# Designing a minibinder against a Eubacteriales flavodoxin domain

A tyrosine at the end of a strand, just ahead of a glycine-rich loop, is the landmark of this site on a flavodoxin domain-containing protein from Eubacteriales. The binder is a helical miniprotein of 70 residues.

Target sequence: MKENIMKSIILYGSKYGTTKQYAEEFSRRTGIKVHSYTEVKNLSEYDTVIYFGSLYAGGVTGLPKTAKRLAGDGTQRLVIITVGLASPADKANADHIKESIRKQIPADIFQKADIMHLRGGIDYQKLHVTHRLMMKLFYNQLKKQPEQARSAETQAIIDTYNQTVNFVDFDSLTPVAELLHLL

Starting binder: DLEEFQELFDRFAAYFEINGEEFEEFKRMFKELAEEAEKTGDKEEAEFFKKILKFITKEFRRHKKEDILQ

Predicted structure:
Amino acid sequence: MKENIMKSIILYGSKYGTTKQYAEEFSRRTGIKVHSYTEVKNLSEYDTVIYFGSLYAGGVTGLPKTAKRLAGDGTQRLVIITVGLASPADKANADHIKESIRKQIPADIFQKADIMHLRGGIDYQKLHVTHRLMMKLFYNQLKKQPEQARSAETQAIIDTYNQTVNFVDFDSLTPVAELLHLL
Amino acid sequence: DLEEFQELFDRFAAYFEINGEEFEEFKRMFKELAEEAEKTGDKEEAEFFKKILKFITKEFRRHKKEDILQ
Repeated sequence: MKENIMKSIILYGSKYGTTKQYAEEFSRRTGIKVHSYTEVKNLSEYDTVIYFGSLYAGGVTGLPKTAKRLAGDGTQRLVIITVGLASPADKANADHIKESIRKQIPADIFQKADIMHLRGGIDYQKLHVTHRLMMKLFYNQLKKQPEQARSAETQAIIDTYNQTVNFVDFDSLTPVAELLHLL
Repeated sequence: DLEEFQELFDRFAAYFEINGEEFEEFKRMFKELAEEAEKTGDKEEAEFFKKILKFITKEFRRHKKEDILQ
């Protein structure tokens, strides 16, 4: 039996639901238990923390709080899996996301973390009214930025506003499982 | 979930440096949602929106206080 299954945890921080879908599918494939990051306040007992987080302007949802709940002694593995609307194949996008993560968490945690990027989706017609309202406010604020200053994720939010898009591809979880030796 | 909304709102407010007029717009929107939930008899939804409204009102007061201190 693999040691990671007994001491690993999957967490998610989701706004659109597709981050949760990825985390739950990964849990189904690996047998590792999954929780919302809000449900687990102390992570010091886990060897490996696998965090699925939605990308929003300014970083990854729930990542600072999750990092603070680690033991802080350098013994834990953190795997950060971002879920965004822009293509992760774009190197400039991947570099921008990585820089955002570097600013969100302590440097010693960042240096040791594994970071992977997935592409999600959003369906404005299915959003709870509070989330739809926040996305309207995000959209209005993001459009104020000059086009050349916009990140790929910012531009993707603008381009997909009030639409239904779905780039979820569960095959993209295979490299994540390979990284963790959980085939 | 209220905690996830609070984190999202805090991040939004910090990132965009929203002002008092924008806070008033947020308050108005959630007040209307709470009133509509009460009219439809959805007590759980109404209570949720009232908790959000209380949180946003607290954040608005905090931003006003910081403005005075500067």

All structures and binding effects here come from computation, not measurement. Each round edits the parent, meaning the best design so far. The starting binder has no reliably predicted placement on the target.

## 1. Leu8 to Ser and Phe26 to Lys

Binder Leu8 lies in helix 1 and Phe26 in helix 2, and neither has contacts that can be assigned yet. Once both edits are made, the binder is predicted to grip the target more loosely than the parent does.

The variant also lacks a dependable pose. Losing two hydrophobic side chains may cost binding surface or core packing. The parent stays.

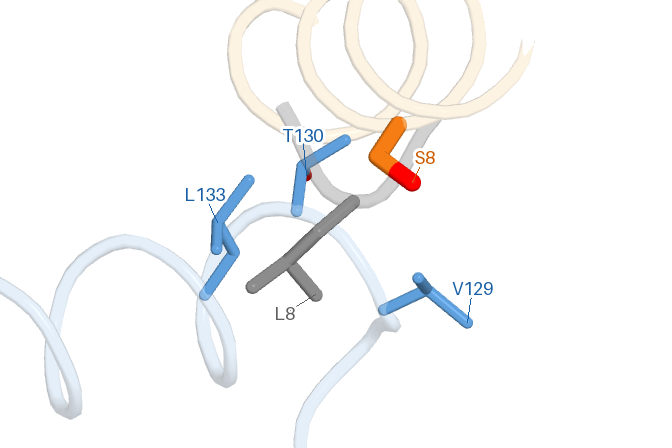
Leu8 to Ser, with the old binder laid onto the new pose, shows the old side chain in gray, the new in orange and target Val129, Thr130 and Leu133 in blue. Dashes in these pictures mark polar contacts in a single prediction; only those that persist from model to model count as bonds in the text.

## 2. Leu8 to Ile and Gly20 to Thr

Leu8 in helix 1 and Gly20 in helix 2 likewise have no assignable contacts. As a variant of the parent, this design is predicted to be a stronger binder.

A definite pose emerges, with Ile8 against target Tyr56 (the landmark tyrosine), Thr61, Met134 and Phe138. Thr20 makes no lasting contact. The branched isoleucine may suit this largely hydrophobic patch, though threonine could also help by stiffening the binder. Both edits carry forward.

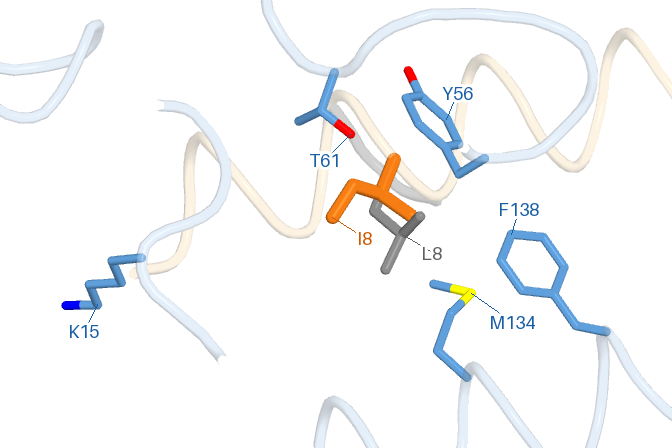
Leu8 to Ile is shown with target Lys15, Tyr56, Thr61, Met134 and Phe138.

## 3. Phe12 to Gly and Tyr15 to Gln

In helix 1, Phe12 rests on target Leu137, Phe138 and Gln141, while Tyr15 covers target Ala57 and Gly58. Against the target, the edited form is expected to perform far worse than the parent.

The pose becomes uncertain. Two aromatic rings disappear together, so neither loss can be blamed alone. Both edits are dropped.

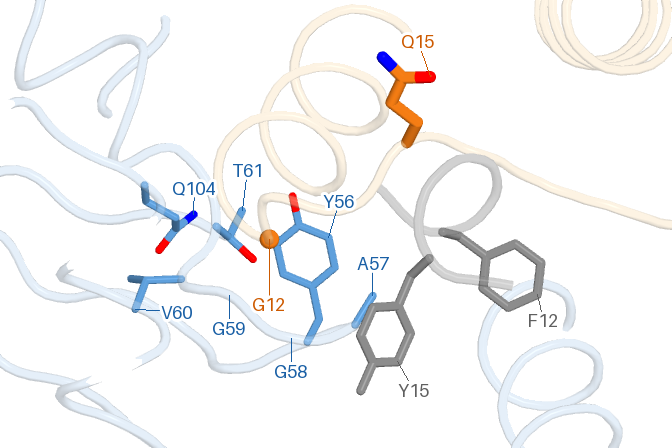
Phe12 to Gly and Tyr15 to Gln, laid onto the parent's pose, appear with target Tyr56 through Thr61 and Gln104.

## 4. Glu21 to Val

Glu21, in helix 2, has no persistent contact with the target. The computed ranking places the valine variant below the parent.

Its placement is no longer reliable, which the contacts do not explain. Valine's lower preference for helices is one possible cause. Glu21 stays.

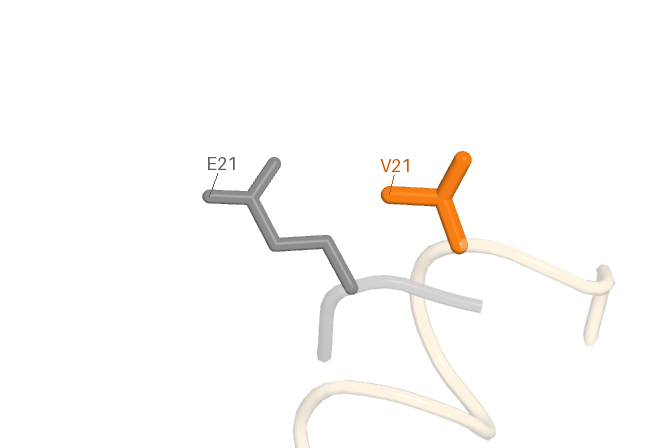
Glu21 to Val is shown with no target residue close enough to draw.

## 5. Phe9 to Ala and Arg11 to Glu

In helix 1, Phe9 touches target Met134. Arg11 hydrogen-bonds to the backbone of target Ala57 and Gly58 and lies against Gly59. Introducing these edits is predicted to lower binding sharply.

No clear pose remains. Glutamate cannot donate hydrogen bonds to backbone carbonyls as arginine can, and alanine offers little hydrophobic surface, so either could be responsible. The parent stands.

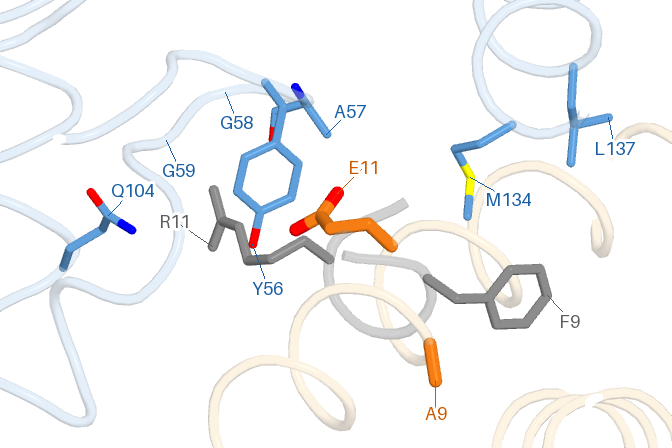
Arg11 to Glu and Phe9 to Ala, laid onto the parent's pose, appear with target Tyr56 through Gly59, Gln104, Met134 and Leu137.

## 6. Glu17 to Met and Asn19 to Tyr

Both residues sit in the loop after helix 1. Glu17 grazes target Gln141 and Lys144, and Asn19 grazes Lys144. With both replaced, the binder is expected to hold the target far more loosely than the parent does.

The model cannot place it with confidence. Such faint contacts hardly explain the loss; the larger, less polar side chains may disturb the turn between helices. Neither edit is kept.

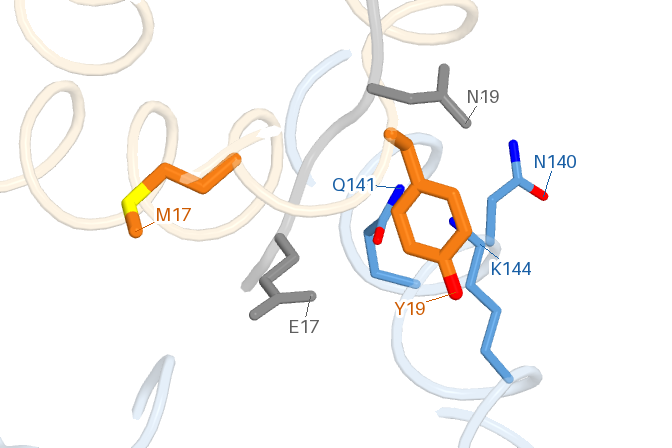
Asn19 to Tyr and Glu17 to Met, laid onto the parent's pose, appear with target Asn140, Gln141 and Lys144.

## 7. Glu7 to Gln and Phe30 to Leu

Glu7 in helix 1 hydrogen-bonds to target Tyr37 and lies against it and Lys65. Phe30 in helix 2 meets target Thr130 and Leu133. This variant is predicted to be a much weaker binder than the parent.

The pose is lost despite the conservative substitutions. Removing a negative charge beside a lysine may matter, as may losing the ring. Both are discarded.

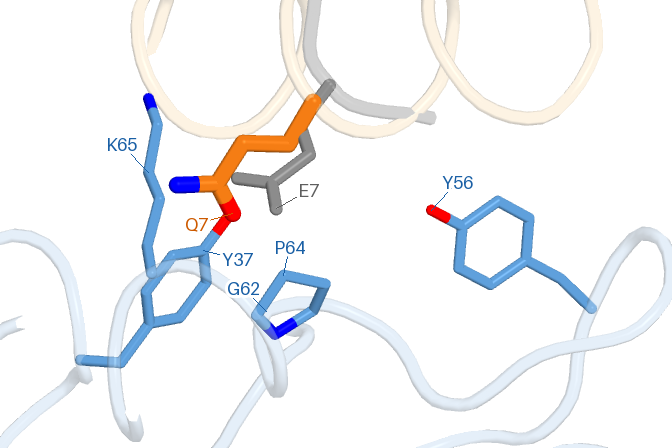
Glu7 to Gln, laid onto the parent's pose, appears with target Tyr37, Tyr56, Gly62, Pro64 and Lys65.

## 8. Glu7 to Val and Glu17 to Gln

Glu7 engages target Tyr37 and Lys65, while loop residue Glu17 only brushes target Gln141 and Lys144. The edited form is modelled to perform far worse than the parent.

Again no trustworthy pose results. Every replacement of either glutamate has removed a charge near a target lysine and fared badly, although none is tested alone. The parent is retained.

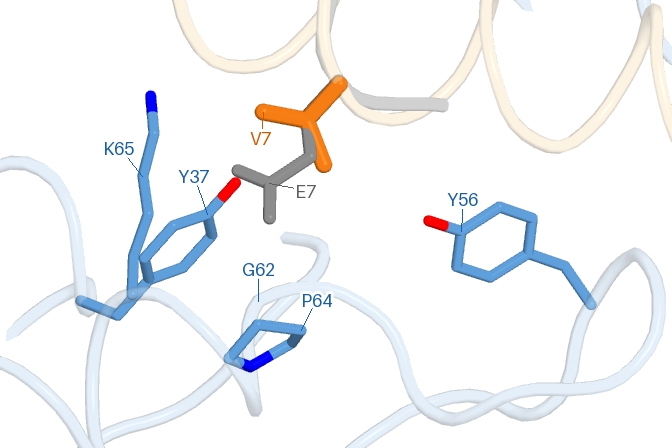
Glu7 to Val, laid onto the parent's pose, appears with target Tyr37, Tyr56, Gly62, Pro64 and Lys65.

## 9. Arg28 to Lys and Met29 to Glu

In helix 2, Arg28 makes no lasting target contact, and Met29 leans on target Leu133 and Lys136. The prediction places this pair far above the parent.

Glu29 keeps the Leu133 contact and forms a salt bridge with Lys136, while Lys28 stays off the interface. The charge pair is the likeliest explanation, though it is not isolated. Both edits carry forward.

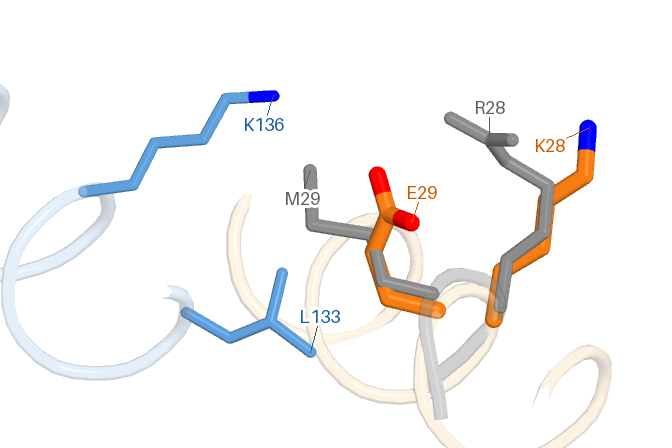
Met29 to Glu and Arg28 to Lys are shown with target Leu133 and Lys136.

## 10. Phe12 to Gly

Phe12 in helix 1 sits against target Leu137, Phe138 and Gln141. Introducing glycine is predicted to raise binding.

Gly12 only skims target Ala57 and Phe138, but binder Ile18 now reaches target Gln141, and binder Asp1 reaches target Thr38. Removing the ring may let the binder settle differently. This also points to Tyr15 to Gln as the likely liability in round 3, although the parent has since changed. Gly12 is kept.

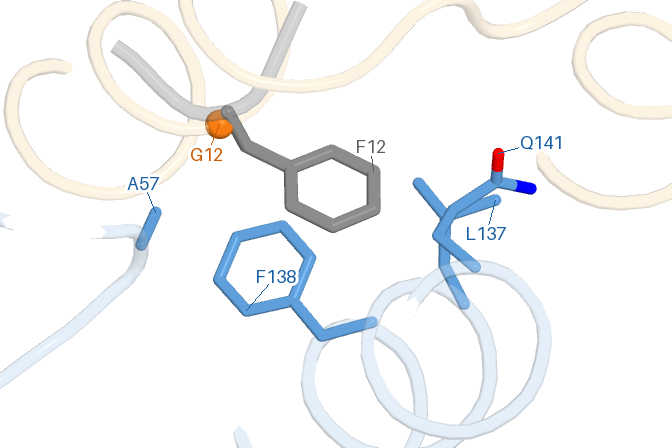
Phe12 to Gly is shown with target Ala57, Leu137, Phe138 and Gln141.

## 11. Ala13 to Leu and Phe48 to His

Ala13 in helix 1 has no steady partner on the target, and Phe48 in helix 3 touches target Thr130. Once both are edited, the binder is predicted to grip more tightly than the parent does.

Leu13 stays off the interface, His48 just grazes target His128 and Thr130, and binder Asp1 leaves target Thr38. These contacts do not explain the gain, which may arise within the binder's own fold. Both edits carry forward.

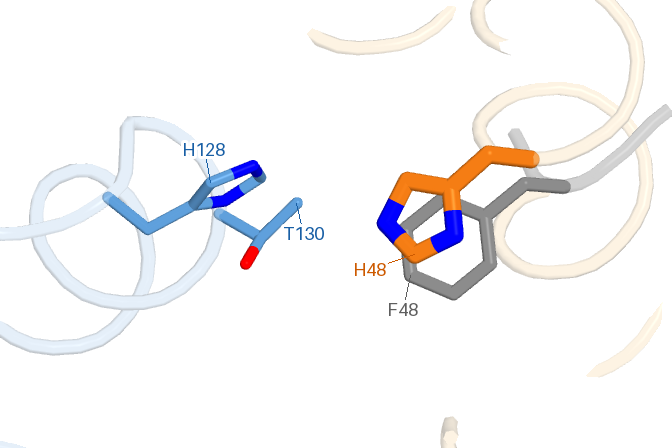
Phe48 to His is shown with target His128 and Thr130.

## 12. Glu3 to Asp and Ile8 to Tyr

In helix 1, Glu3 touches target Thr38 and forms salt bridges with Lys41, Lys65 and Arg69. Ile8 occupies the patch at target Tyr56, Thr61, Met134 and Phe138. The variant is expected to be a weaker binder than the parent.

Asp3 keeps Thr38 but loses the salt bridges, probably because it is too short. Tyr8 keeps isoleucine's partners and adds target Ser14 and His131. Binder Asp1 and Glu4 gain target Lys15 and Tyr37 respectively, while binder Arg11 leaves target Gly59. The added contacts apparently do not offset the losses, and the parent stays.

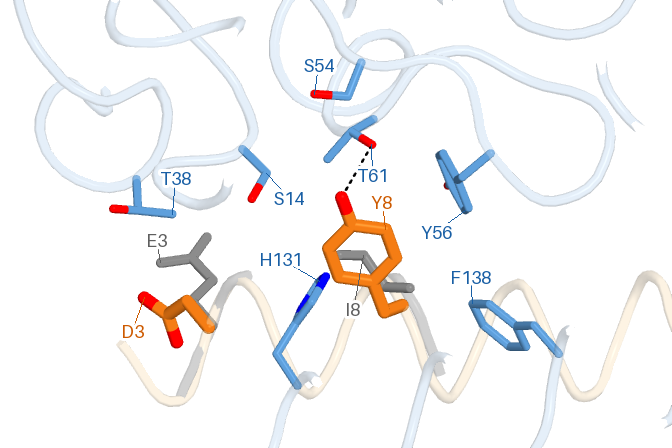
Ile8 to Tyr and Glu3 to Asp are shown with target Ser14, Thr38, Ser54, Tyr56, Thr61, His131 and Phe138.

## 13. Glu4 to Gln and Phe9 to Pro

In helix 1, Glu4 hydrogen-bonds to the backbone of target Ser14 and Lys15 and to the Ser14 side chain. Phe9 touches target Met134. The edited form is predicted to perform far worse than the parent.

The pose becomes unreliable. Glutamine is a poorer partner for backbone amides than a carboxylate, while proline removes the ring and probably kinks the helix. Both are dropped.

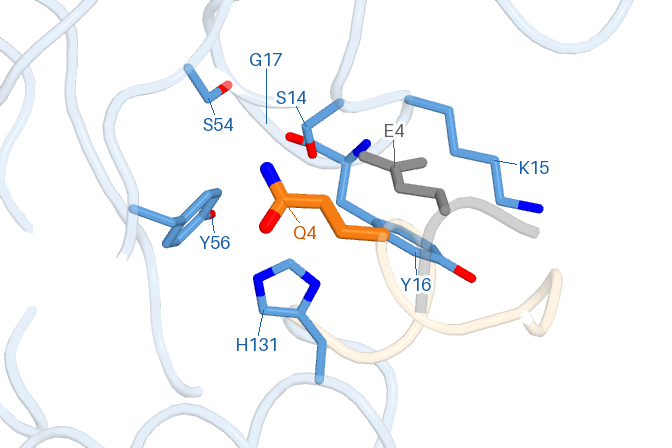
Glu4 to Gln, laid onto the parent's pose, appears with target Ser14 through Gly17, Ser54, Tyr56 and His131.

## 14. Phe30 to Leu and Leu33 to Trp

In helix 2, Phe30 meets target Thr130 and Leu133, and Leu33 meets target Val129. The computed ranking puts this variant far below the parent.

Both new residues keep those partners, but contacts shift elsewhere. Binder Ile8 loses target Thr61 and Phe138, and binder Arg11 loses target Gly59. Both gain hydrogen bonds to target Tyr56, and binder Ile18 reaches target Phe138. Altered bulk on helix 2 may displace helix 1. Neither edit is kept.

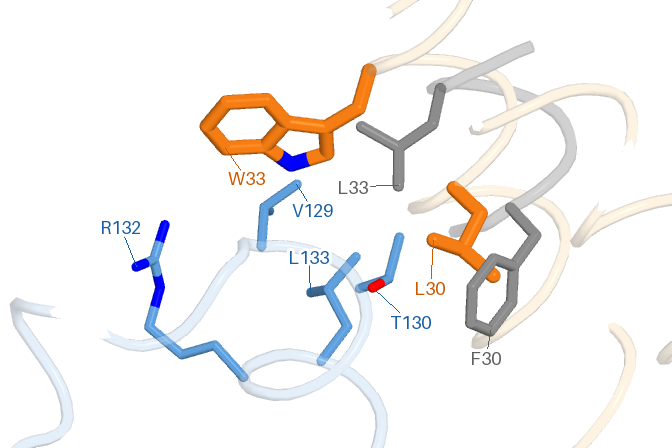
Phe30 to Leu and Leu33 to Trp are shown with target Val129, Thr130, Arg132 and Leu133.

## 15. Ile8 to Leu and Phe30 to Glu

Ile8 in helix 1 contacts target Tyr56, Thr61, Met134 and Phe138, and Phe30 in helix 2 contacts target Thr130 and Leu133. Introducing these edits is predicted to lower binding greatly.

Leu8 gains a backbone hydrogen bond to Tyr56 but loses Thr61 and Phe138. Glu30 hydrogen-bonds to Thr130 but leaves Leu133. Binder Ile18 gains target Phe138, while binder Glu3, Arg11 and Glu22 lose their links to target Lys41, Gly59 and Gln141 respectively. As in round 14, new hydrogen bonds seem not to repay lost packing. The parent stays.

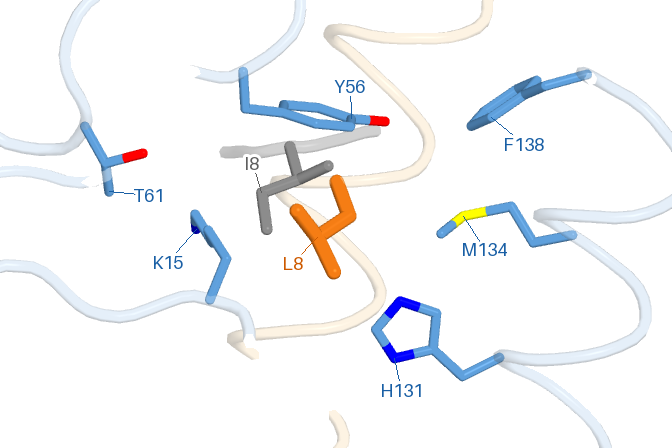
Ile8 to Leu is shown with target Lys15, Tyr56, Thr61, His131, Met134 and Phe138.

## The best design

The round 11 design is best overall, with a confidently modelled interface and far better predicted binding than the start. It carries Ile8, Gly12, Leu13, Thr20, Lys28, Glu29 and His48.

Final binder: DLEEFQEIFDRGLAYFEINTEEFEEFKKEFKELAEEAEKTGDKEEAEHFKKILKFITKEFRRHKKEDILQ

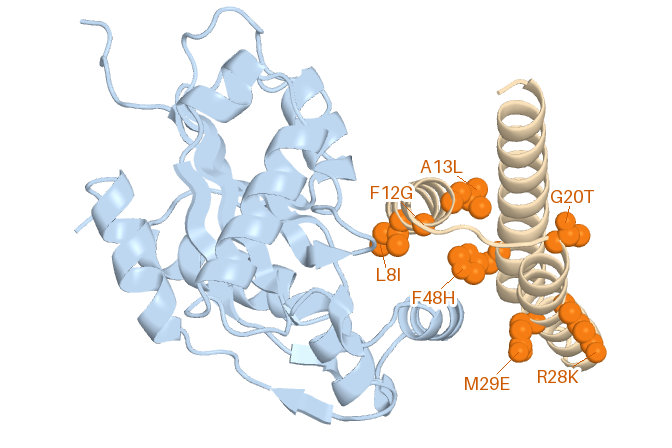
The final complex shows the target in pale blue and the binder in pale orange, with side chains that differ from the start as orange spheres.

## What this target wants

The predictions favor a hydrophobic center, with binder Ile8 against target Tyr56, Thr61, Met134 and Phe138, flanked by binder Phe5, Phe9 and Phe16. Binder Phe26, Phe30, Leu33, Phe49 and Ile52 cover the target helix from Val129 to Leu137, and binder Arg11 and Tyr15 cover the target loop at Ala57. Several of these are never edited, so their importance is inferred from the pose. At binder position 12, glycine is preferred to phenylalanine.

Around that center, the predictions favor glutamates: binder Glu3 toward target Lys41, Lys65 and Arg69, Glu4 at the Ser14 loop, Glu7 at Tyr37, Glu22 at Lys144 and Glu29 at Lys136.

They disfavor variants that shorten Glu3, neutralize Glu4 or Glu7, reverse the charge of Arg11, or remove the rings at binder positions 9, 15 and 30, though all these warnings rest on paired edits. Positions with little target contact also need care, as the edits at binder positions 17, 19 and 21 suggest.